Editing a nanobody against a DUF4279 protein

The target is a DUF4279 domain-containing protein from Cystobacterineae: MTHFLNIDLELRGTTGVRELVQALEPSMLVLRVTDTEASLEHREQPQSVEEGLHWLVQVVENLPAEARRHWDACEARTMDVGIQADSQPLATLFPVSRDAMAALLRIGAELLFTVYAPITDRPTRFDGKGA

The starting nanobody, numbered sequentially along its chain, is: QVQLQESGGGLVQAGGSLRLSCAASGISISGLVLAWYRQTPGKQRERIAIIFRHGSTNYVDSVKGRFTISRDDAKNTMYLQMNSLIPEDTAVYYCNLQKTVGFTLTEFWGRGTQVTVSS

This is the structural model for those sequences.
Amino acid sequence: MTHFLNIDLELRGTTGVRELVQALEPSMLVLRVTDTEASLEHREQPQSVEEGLHWLVQVVENLPAEARRHWDACEARTMDVGIQADSQPLATLFPVSRDAMAALLRIGAELLFTVYAPITDRPTRFDGKGA
Amino acid sequence: QVQLQESGGGLVQAGGSLRLSCAASGISISGLVLAWYRQTPGKQRERIAIIFRHGSTNYVDSVKGRFTISRDDAKNTMYLQMNSLIPEDTAVYYCNLQKTVGFTLTEFWGRGTQVTVSS
Repeated sequence: MTHFLNIDLELRGTTGVRELVQALEPSMLVLRVTDTEASLEHREQPQSVEEGLHWLVQVVENLPAEARRHWDACEARTMDVGIQADSQPLATLFPVSRDAMAALLRIGAELLFTVYAPITDRPTRFDGKGA
Repeated sequence: QVQLQESGGGLVQAGGSLRLSCAASGISISGLVLAWYRQTPGKQRERIAIIFRHGSTNYVDSVKGRFTISRDDAKNTMYLQMNSLIPEDTAVYYCNLQKTVGFTLTEFWGRGTQVTVSS
């Protein structure tokens, strides 16, 4: 079934990325970090896109001033919503409220949806040679 | 600069096992989404296994319980353990990495390794 996976916080910056990640680490699972890039998830699994966005904004808004300056200095701050698509159901909704959108704007974050193609053995039809 | 090298393919009897490896260079696999695909002649390349950034996995039904995708970020290598192989598993197997930075998704592909399962 089509379902929400998690939200990955994707960061890119020129300076202060490692310091920012250290400040995020008490609340976040660090998946990748370099001098200029990082990927993190909240340590808890959110039950919805809306909940996950609010939790991540709260983590950022609770940063100490030094770390918040590093956040603000990032060139890219992306909330990457992961979704596993499936053939069922016909439609699945992932609402993002006005309040969540306002929260993202307060911290200068952008929203991205990554939708993974269905994983299935069966070709839906034969249409010639493969891709 | 980025290169993915599959290894561990070959000829194996039905019921046998193989372990495929995908060694990455020029990119760290840590925090990336990784997948194995396979392709038989005349058919579309299909994704058979995926491992997400946080380590959860998903498989096509035909390989569930027989194949296991895993990652060793310290060795910068992804694996596919293939057990209870059947002739229908005969294919070229490809590793795939996906990296997202900002709004850009970049994919990287290996060259493929042949797996042949004889009856």

All structures and binding changes here are computed predictions, not laboratory observations.

The first mutant changes binder Arg53 to Phe and Tyr59 to Arg. Arg53 forms salt bridges with target Asp8, Glu10 and Asp80 and rests against Leu31, while Tyr59 grazes target Ile119. Predicted affinity decreases sharply. No reliable binding pose emerges, but removing a positive charge from an acidic cluster is a plausible cause.

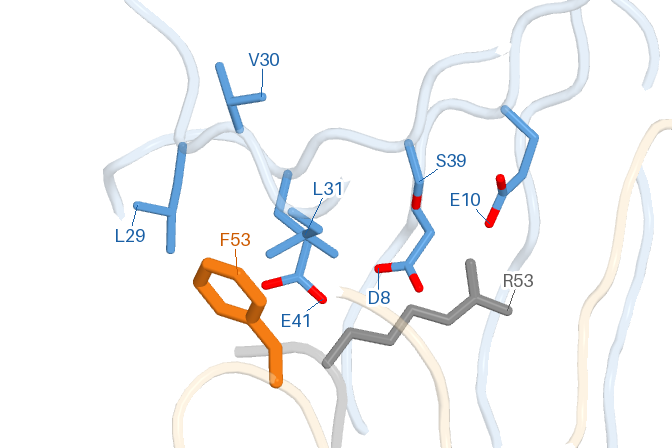
Arg53 to Phe near target Asp8, Glu10 and Leu31, with the old side chain gray, the new one orange and target residues blue. Throughout, dashed lines are the polar contacts of just the one model drawn; only those that persist from model to model count as bonds in the text.

The next mutant combines binder Gly31 to Arg with Phe52 to His. Gly31 shares a backbone hydrogen bond with target Leu31, and Phe52 lies against target Leu5 and Tyr116. The result is a large predicted loss, with no dependable pose. Arginine may crowd the backbone contact, or histidine may cover the hydrophobic patch poorly.

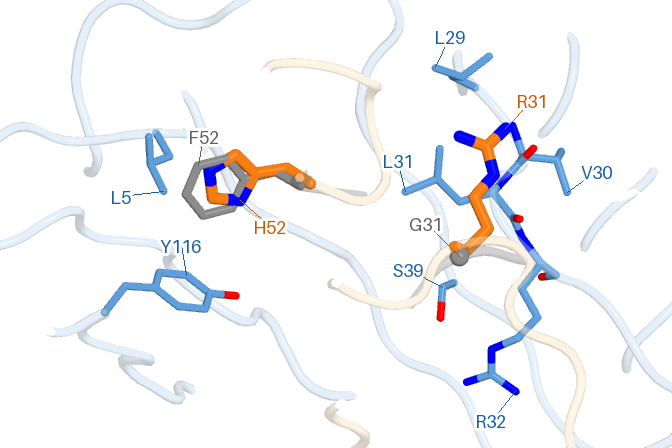
Gly31 to Arg and Phe52 to His, overlaid on the earlier pose near target Leu5, Leu31 and Tyr116.

Binder Ile50 to Phe and Phe52 to Asn alter residues that both contact target Tyr116. This mutant is expected to be a much weaker binder. Its placement is uncertain, but a ring at position 50 apparently cannot make up for one removed from 52.

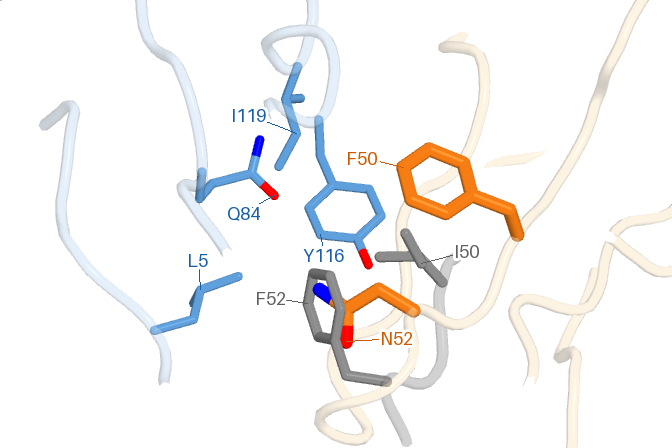
Ile50 to Phe and Phe52 to Asn near target Leu5, Gln84 and Tyr116.

Binder Phe52 to Tyr comes with Phe103 to Ser. Phe52 meets target Leu5 and Tyr116, and Phe103 leans on target Glu110 and Leu112. The pair is predicted to be very damaging, and no trustworthy pose results. Serine probably gives up nonpolar contact, although tyrosine's added hydroxyl could also be responsible.

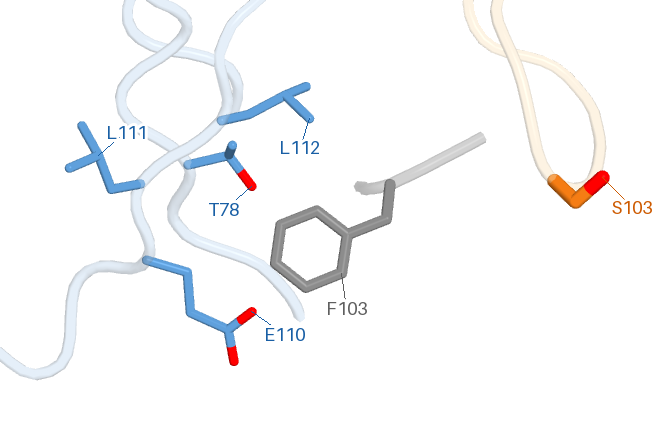
Phe103 to Ser, overlaid on the earlier pose near target Glu110 and Leu112.

Next are binder Leu32 to Tyr and Arg53 to His. Leu32 only brushes the target's Arg32, whereas Arg53 engages the acidic cluster. Predicted affinity decreases steeply, and the starting design remains the incumbent. The new contacts are uncertain, but histidine, shorter and mostly neutral, seems a poor partner for the acids.

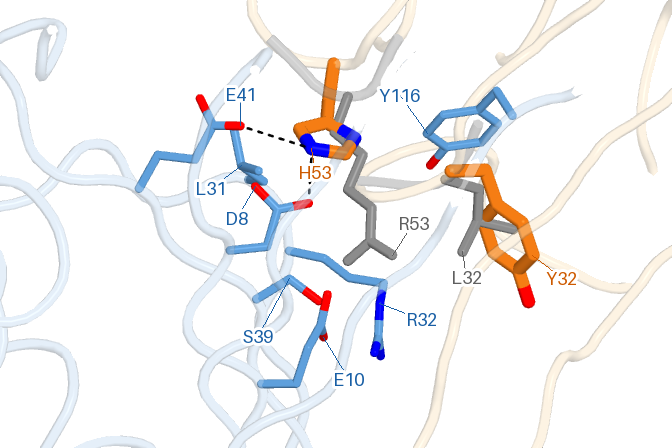
Leu32 to Tyr and Arg53 to His near target Asp8, Glu10 and Arg32.

Binder Gly102 to Asp replaces a residue in faint contact with target Arg12, Thr78 and Leu112. Predicted affinity is essentially unchanged, so the incumbent stays. Asp102 forms a salt bridge with target Arg12, but binder Val101 stops packing against that arginine, and the effects may cancel.

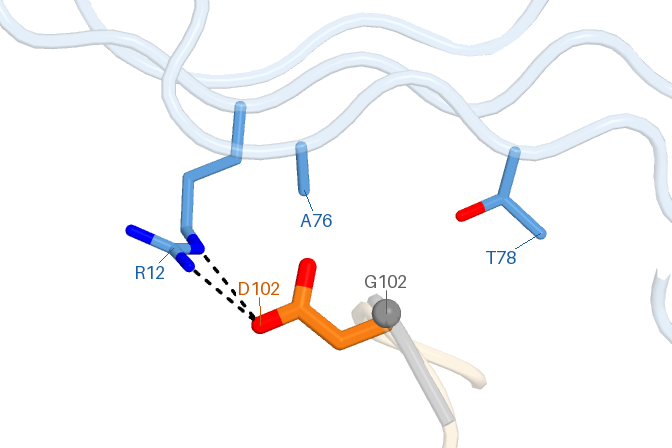
Gly102 to Asp near target Arg12, Ala76 and Thr78.

Binder Leu32 to Arg revisits the light contact with target Arg32. This mutant is expected to be a stronger binder and becomes the incumbent. The new arginine packs against the target's arginine and forms a salt bridge with target Glu37, which likely outweighs the repulsion between like charges. Binder Ser30 shifts its hydrogen bonding from target Leu31 to Arg32, while binder Arg53 loses its packing with target Leu31 and binder Asp61 its hydrogen bond to target Asp121.

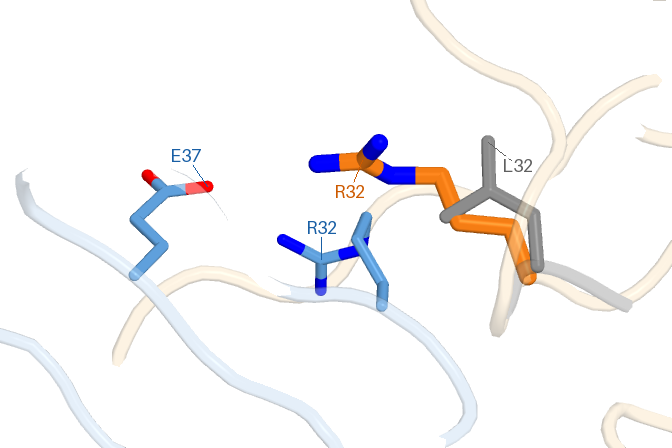
Leu32 to Arg near target Arg32 and Glu37.

On this background, binder Ser30 to Ala joins Gly102 to Asp. Ser30 rests against target Arg32 and bonds to it through the backbone, and Gly102 grazes target Leu112. The outcome is a predicted gain, and both edits are carried forward. Ala30 keeps the serine's contacts, which evidently need no hydroxyl, and Asp102 pairs with target Arg12. Binder Arg47 gains a hydrogen bond to the backbone of target Pro118, while binder Ile50 loses its packing with target Tyr116. The salt bridge may pay off in this setting, but neither edit can be credited alone.

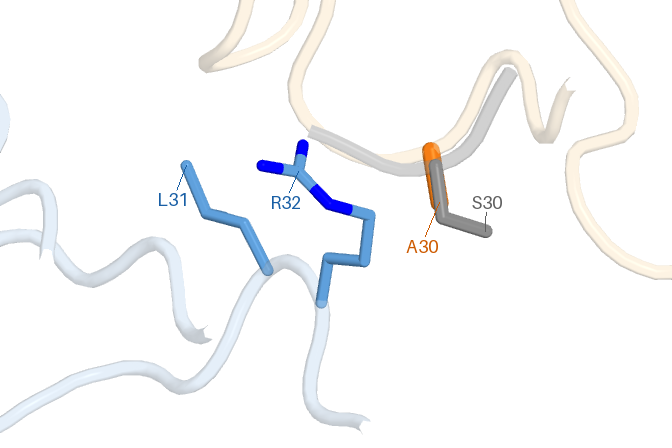
Ser30 to Ala near target Leu31 and Arg32.

Binder Arg32 to Leu restores the original residue. In the incumbent's model, the arginine sits near target Arg32 without a steady bridge to Glu37. Predicted affinity decreases, so arginine stays. Leucine makes only marginal contact, while binder Lys99 pairs with target Glu37 and approaches target Arg32. The reversal supports arginine here, although these contacts do not clearly explain why.

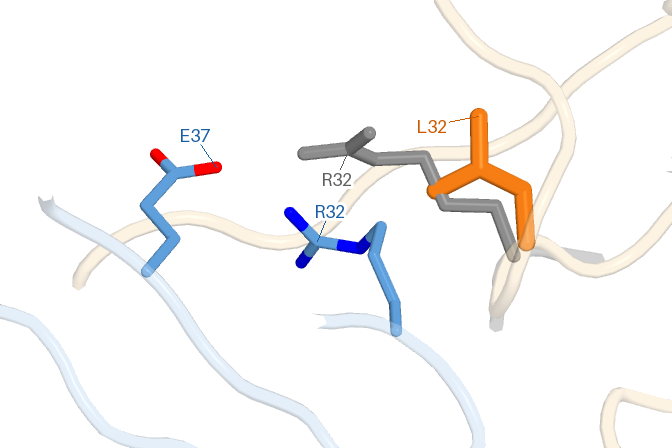
Arg32 to Leu near target Arg32 and Glu37.

Binder Asn58 to Ile changes a residue lying against target Ile119. This single edit is predicted to be severely damaging, and leaves no reliable pose to explain it. A hydrophobic partner might seem to suit Ile119, but a side chain branched close to the backbone may not fit.

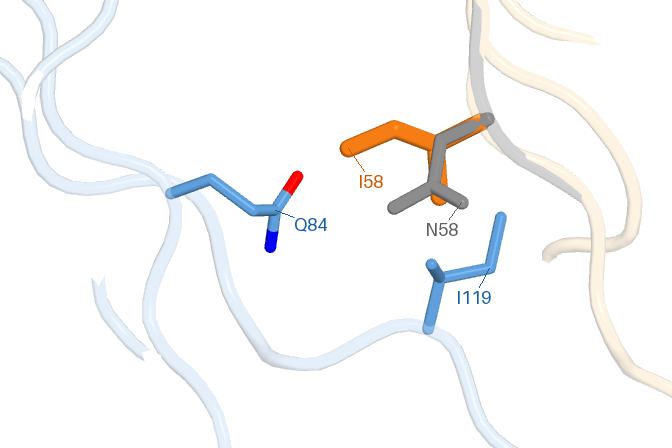
Asn58 to Ile, overlaid on the earlier pose near target Gln84 and Ile119.

Another mutant carries binder Arg53 to Lys and Lys99 to Tyr. Arg53 holds the acidic cluster, while Lys99 has no persistent target contact in the incumbent. The pair is predicted to be tolerated, with about the same affinity, and is not kept. Lys53 preserves the salt bridges to target Asp8, Glu10 and Asp80, suggesting that charge matters more than arginine's shape. Tyr99 finds no steady partner, and binder Thr100 settles against target Leu112.

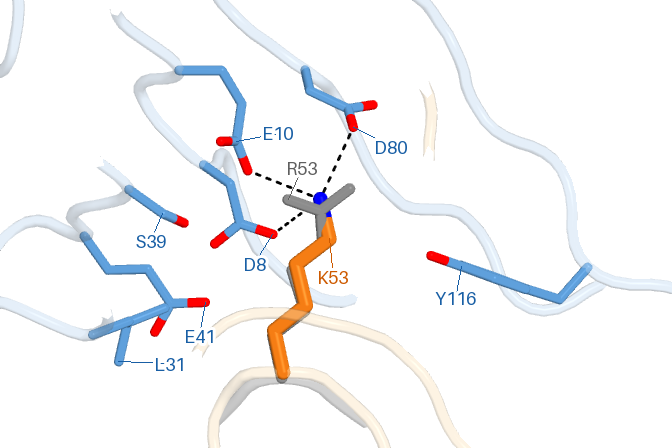
Arg53 to Lys near target Asp8, Glu10 and Asp80.

Binder Gly31 to Tyr and Arg32 to Tyr put neighboring rings into CDR1. Gly31 lightly touches target Leu31, Arg32 and Ser39, and binder Arg32 lies near its target namesake. A large predicted loss follows, without a dependable pose. Position 31 may lack room for a bulky residue, and losing the favored arginine probably adds to the cost.

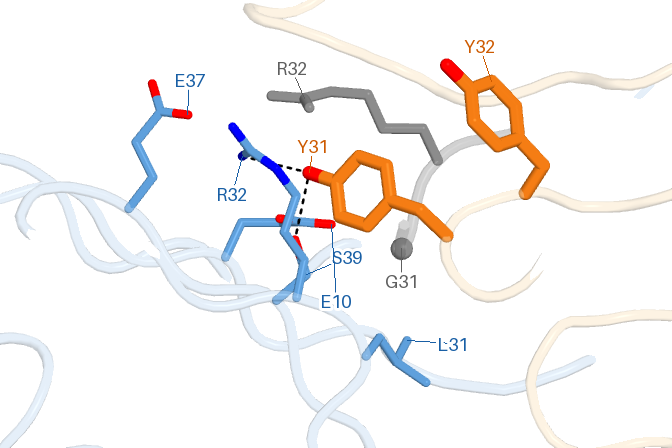
Gly31 to Tyr and Arg32 to Tyr near target Leu31, Arg32 and Glu37.

Binder Ser28 to Asp is paired with Arg53 to Ser. Ser28 skims target Arg32, and Arg53 bridges to the acids. The mutant is expected to be a far weaker binder. Asp28 only grazes target Arg32 and Thr34, while Ser53 offers a hydrogen bond to target Asp8 in place of the salt bridges, whose loss is the likeliest cause. Binder Ile50 regains target Tyr116, and binder Arg47 releases target Pro118.

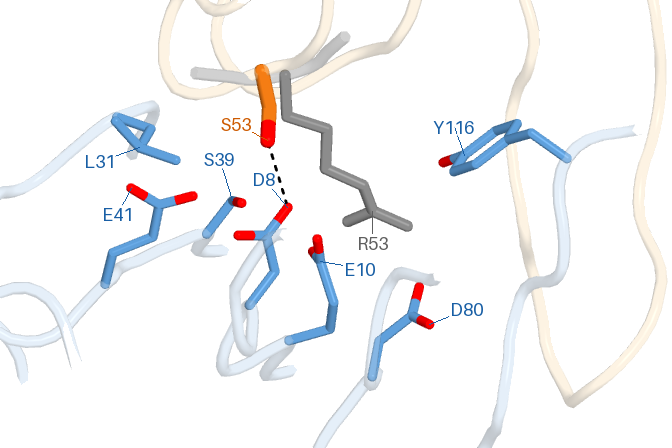
Arg53 to Ser near target Asp8, Glu10 and Asp80.

Binder Ser28 to Arg and Tyr59 to Arg alter residues that scarcely reach target Arg32 and Ile119, respectively. Predicted affinity decreases greatly, and the mutant cannot be placed with confidence. Arg28 might repel target Arg32, or Tyr59 might support the nanobody's own structure.

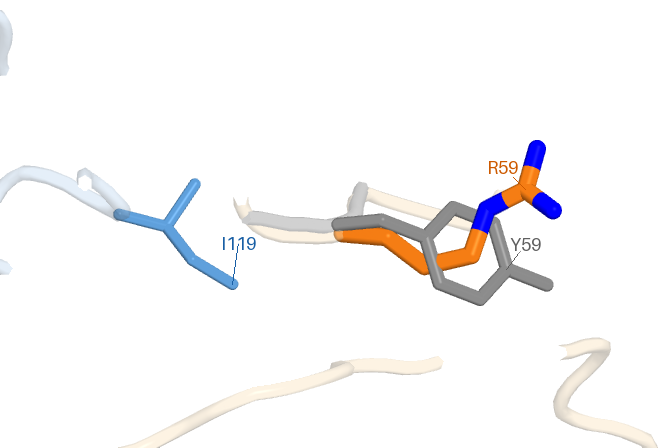
Tyr59 to Arg, overlaid on the earlier pose near target Ile119.

Binder Arg53 to Lys now accompanies Val101 to Arg. Arg53 pairs with the acidic cluster, and Val101 has no stable target contact in the incumbent. The combination is predicted to be advantageous, and both edits are kept. Lys53 retains the salt bridges, Arg101 packs against target Arg12 despite their like charges, and binder Gln44 gains contact with target Pro123. Neighboring binder Asp102 may offset the repulsion. The earlier neutral result with Lys53 points toward Arg101 as the contributor, but neither edit is tested alone.

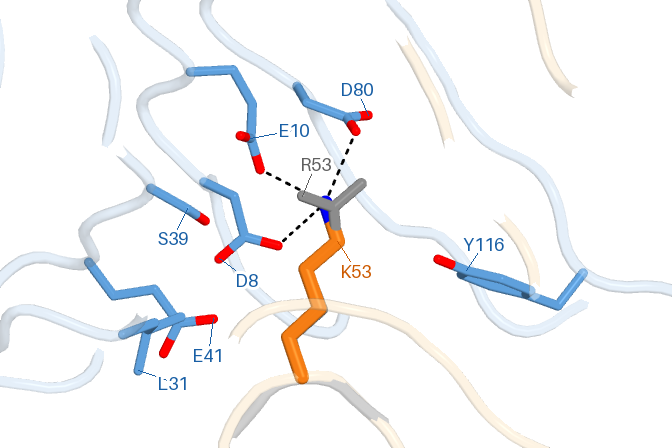
Arg53 to Lys near target Asp8, Glu10, Glu41 and Asp80.

The best design overall carries Ser30 to Ala, Leu32 to Arg, Arg53 to Lys, Val101 to Arg and Gly102 to Asp. Its interface is confidently modelled, and it is expected to be a much stronger binder than the starting nanobody.

Its sequence is: QVQLQESGGGLVQAGGSLRLSCAASGISIAGRVLAWYRQTPGKQRERIAIIFKHGSTNYVDSVKGRFTISRDDAKNTMYLQMNSLIPEDTAVYYCNLQKTRDFTLTEFWGRGTQVTVSS

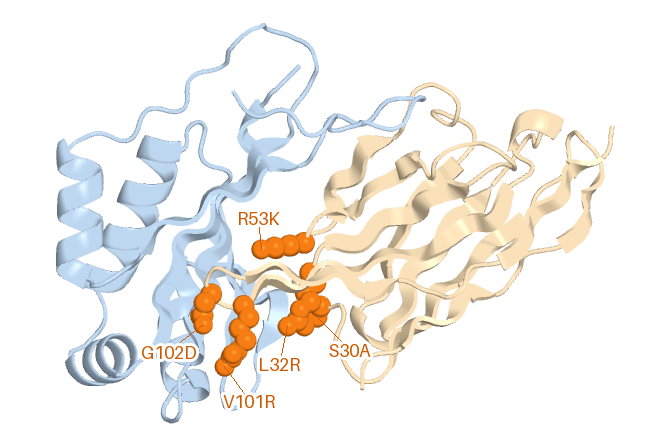
The whole final complex, with the target pale blue, the binder pale orange and side chains that differ from the start as orange spheres.

Against this target, the predictions favor a long, positive side chain, arginine or lysine, at binder position 53, facing target Asp8, Glu10 and Asp80. They prefer arginine to leucine at binder position 32, near target Glu37, and accept alanine at 30, where the backbone does the hydrogen bonding. Around target Arg12, they favor binder Arg101 and Asp102 together, supplying packing and a salt bridge.

The favored design also keeps its nonpolar contacts: binder Ile50 and Phe52 on target Tyr116, binder Phe103 on target Glu110 and Leu112, and binder Val60 on the target loop from Ile119 to Asp121. The predictions argue against isoleucine at binder position 58 and, on the evidence of paired edits only, against uncharged residues at 53, bulk at 31, more polar replacements for Phe52 or Phe103, and arginine at 59.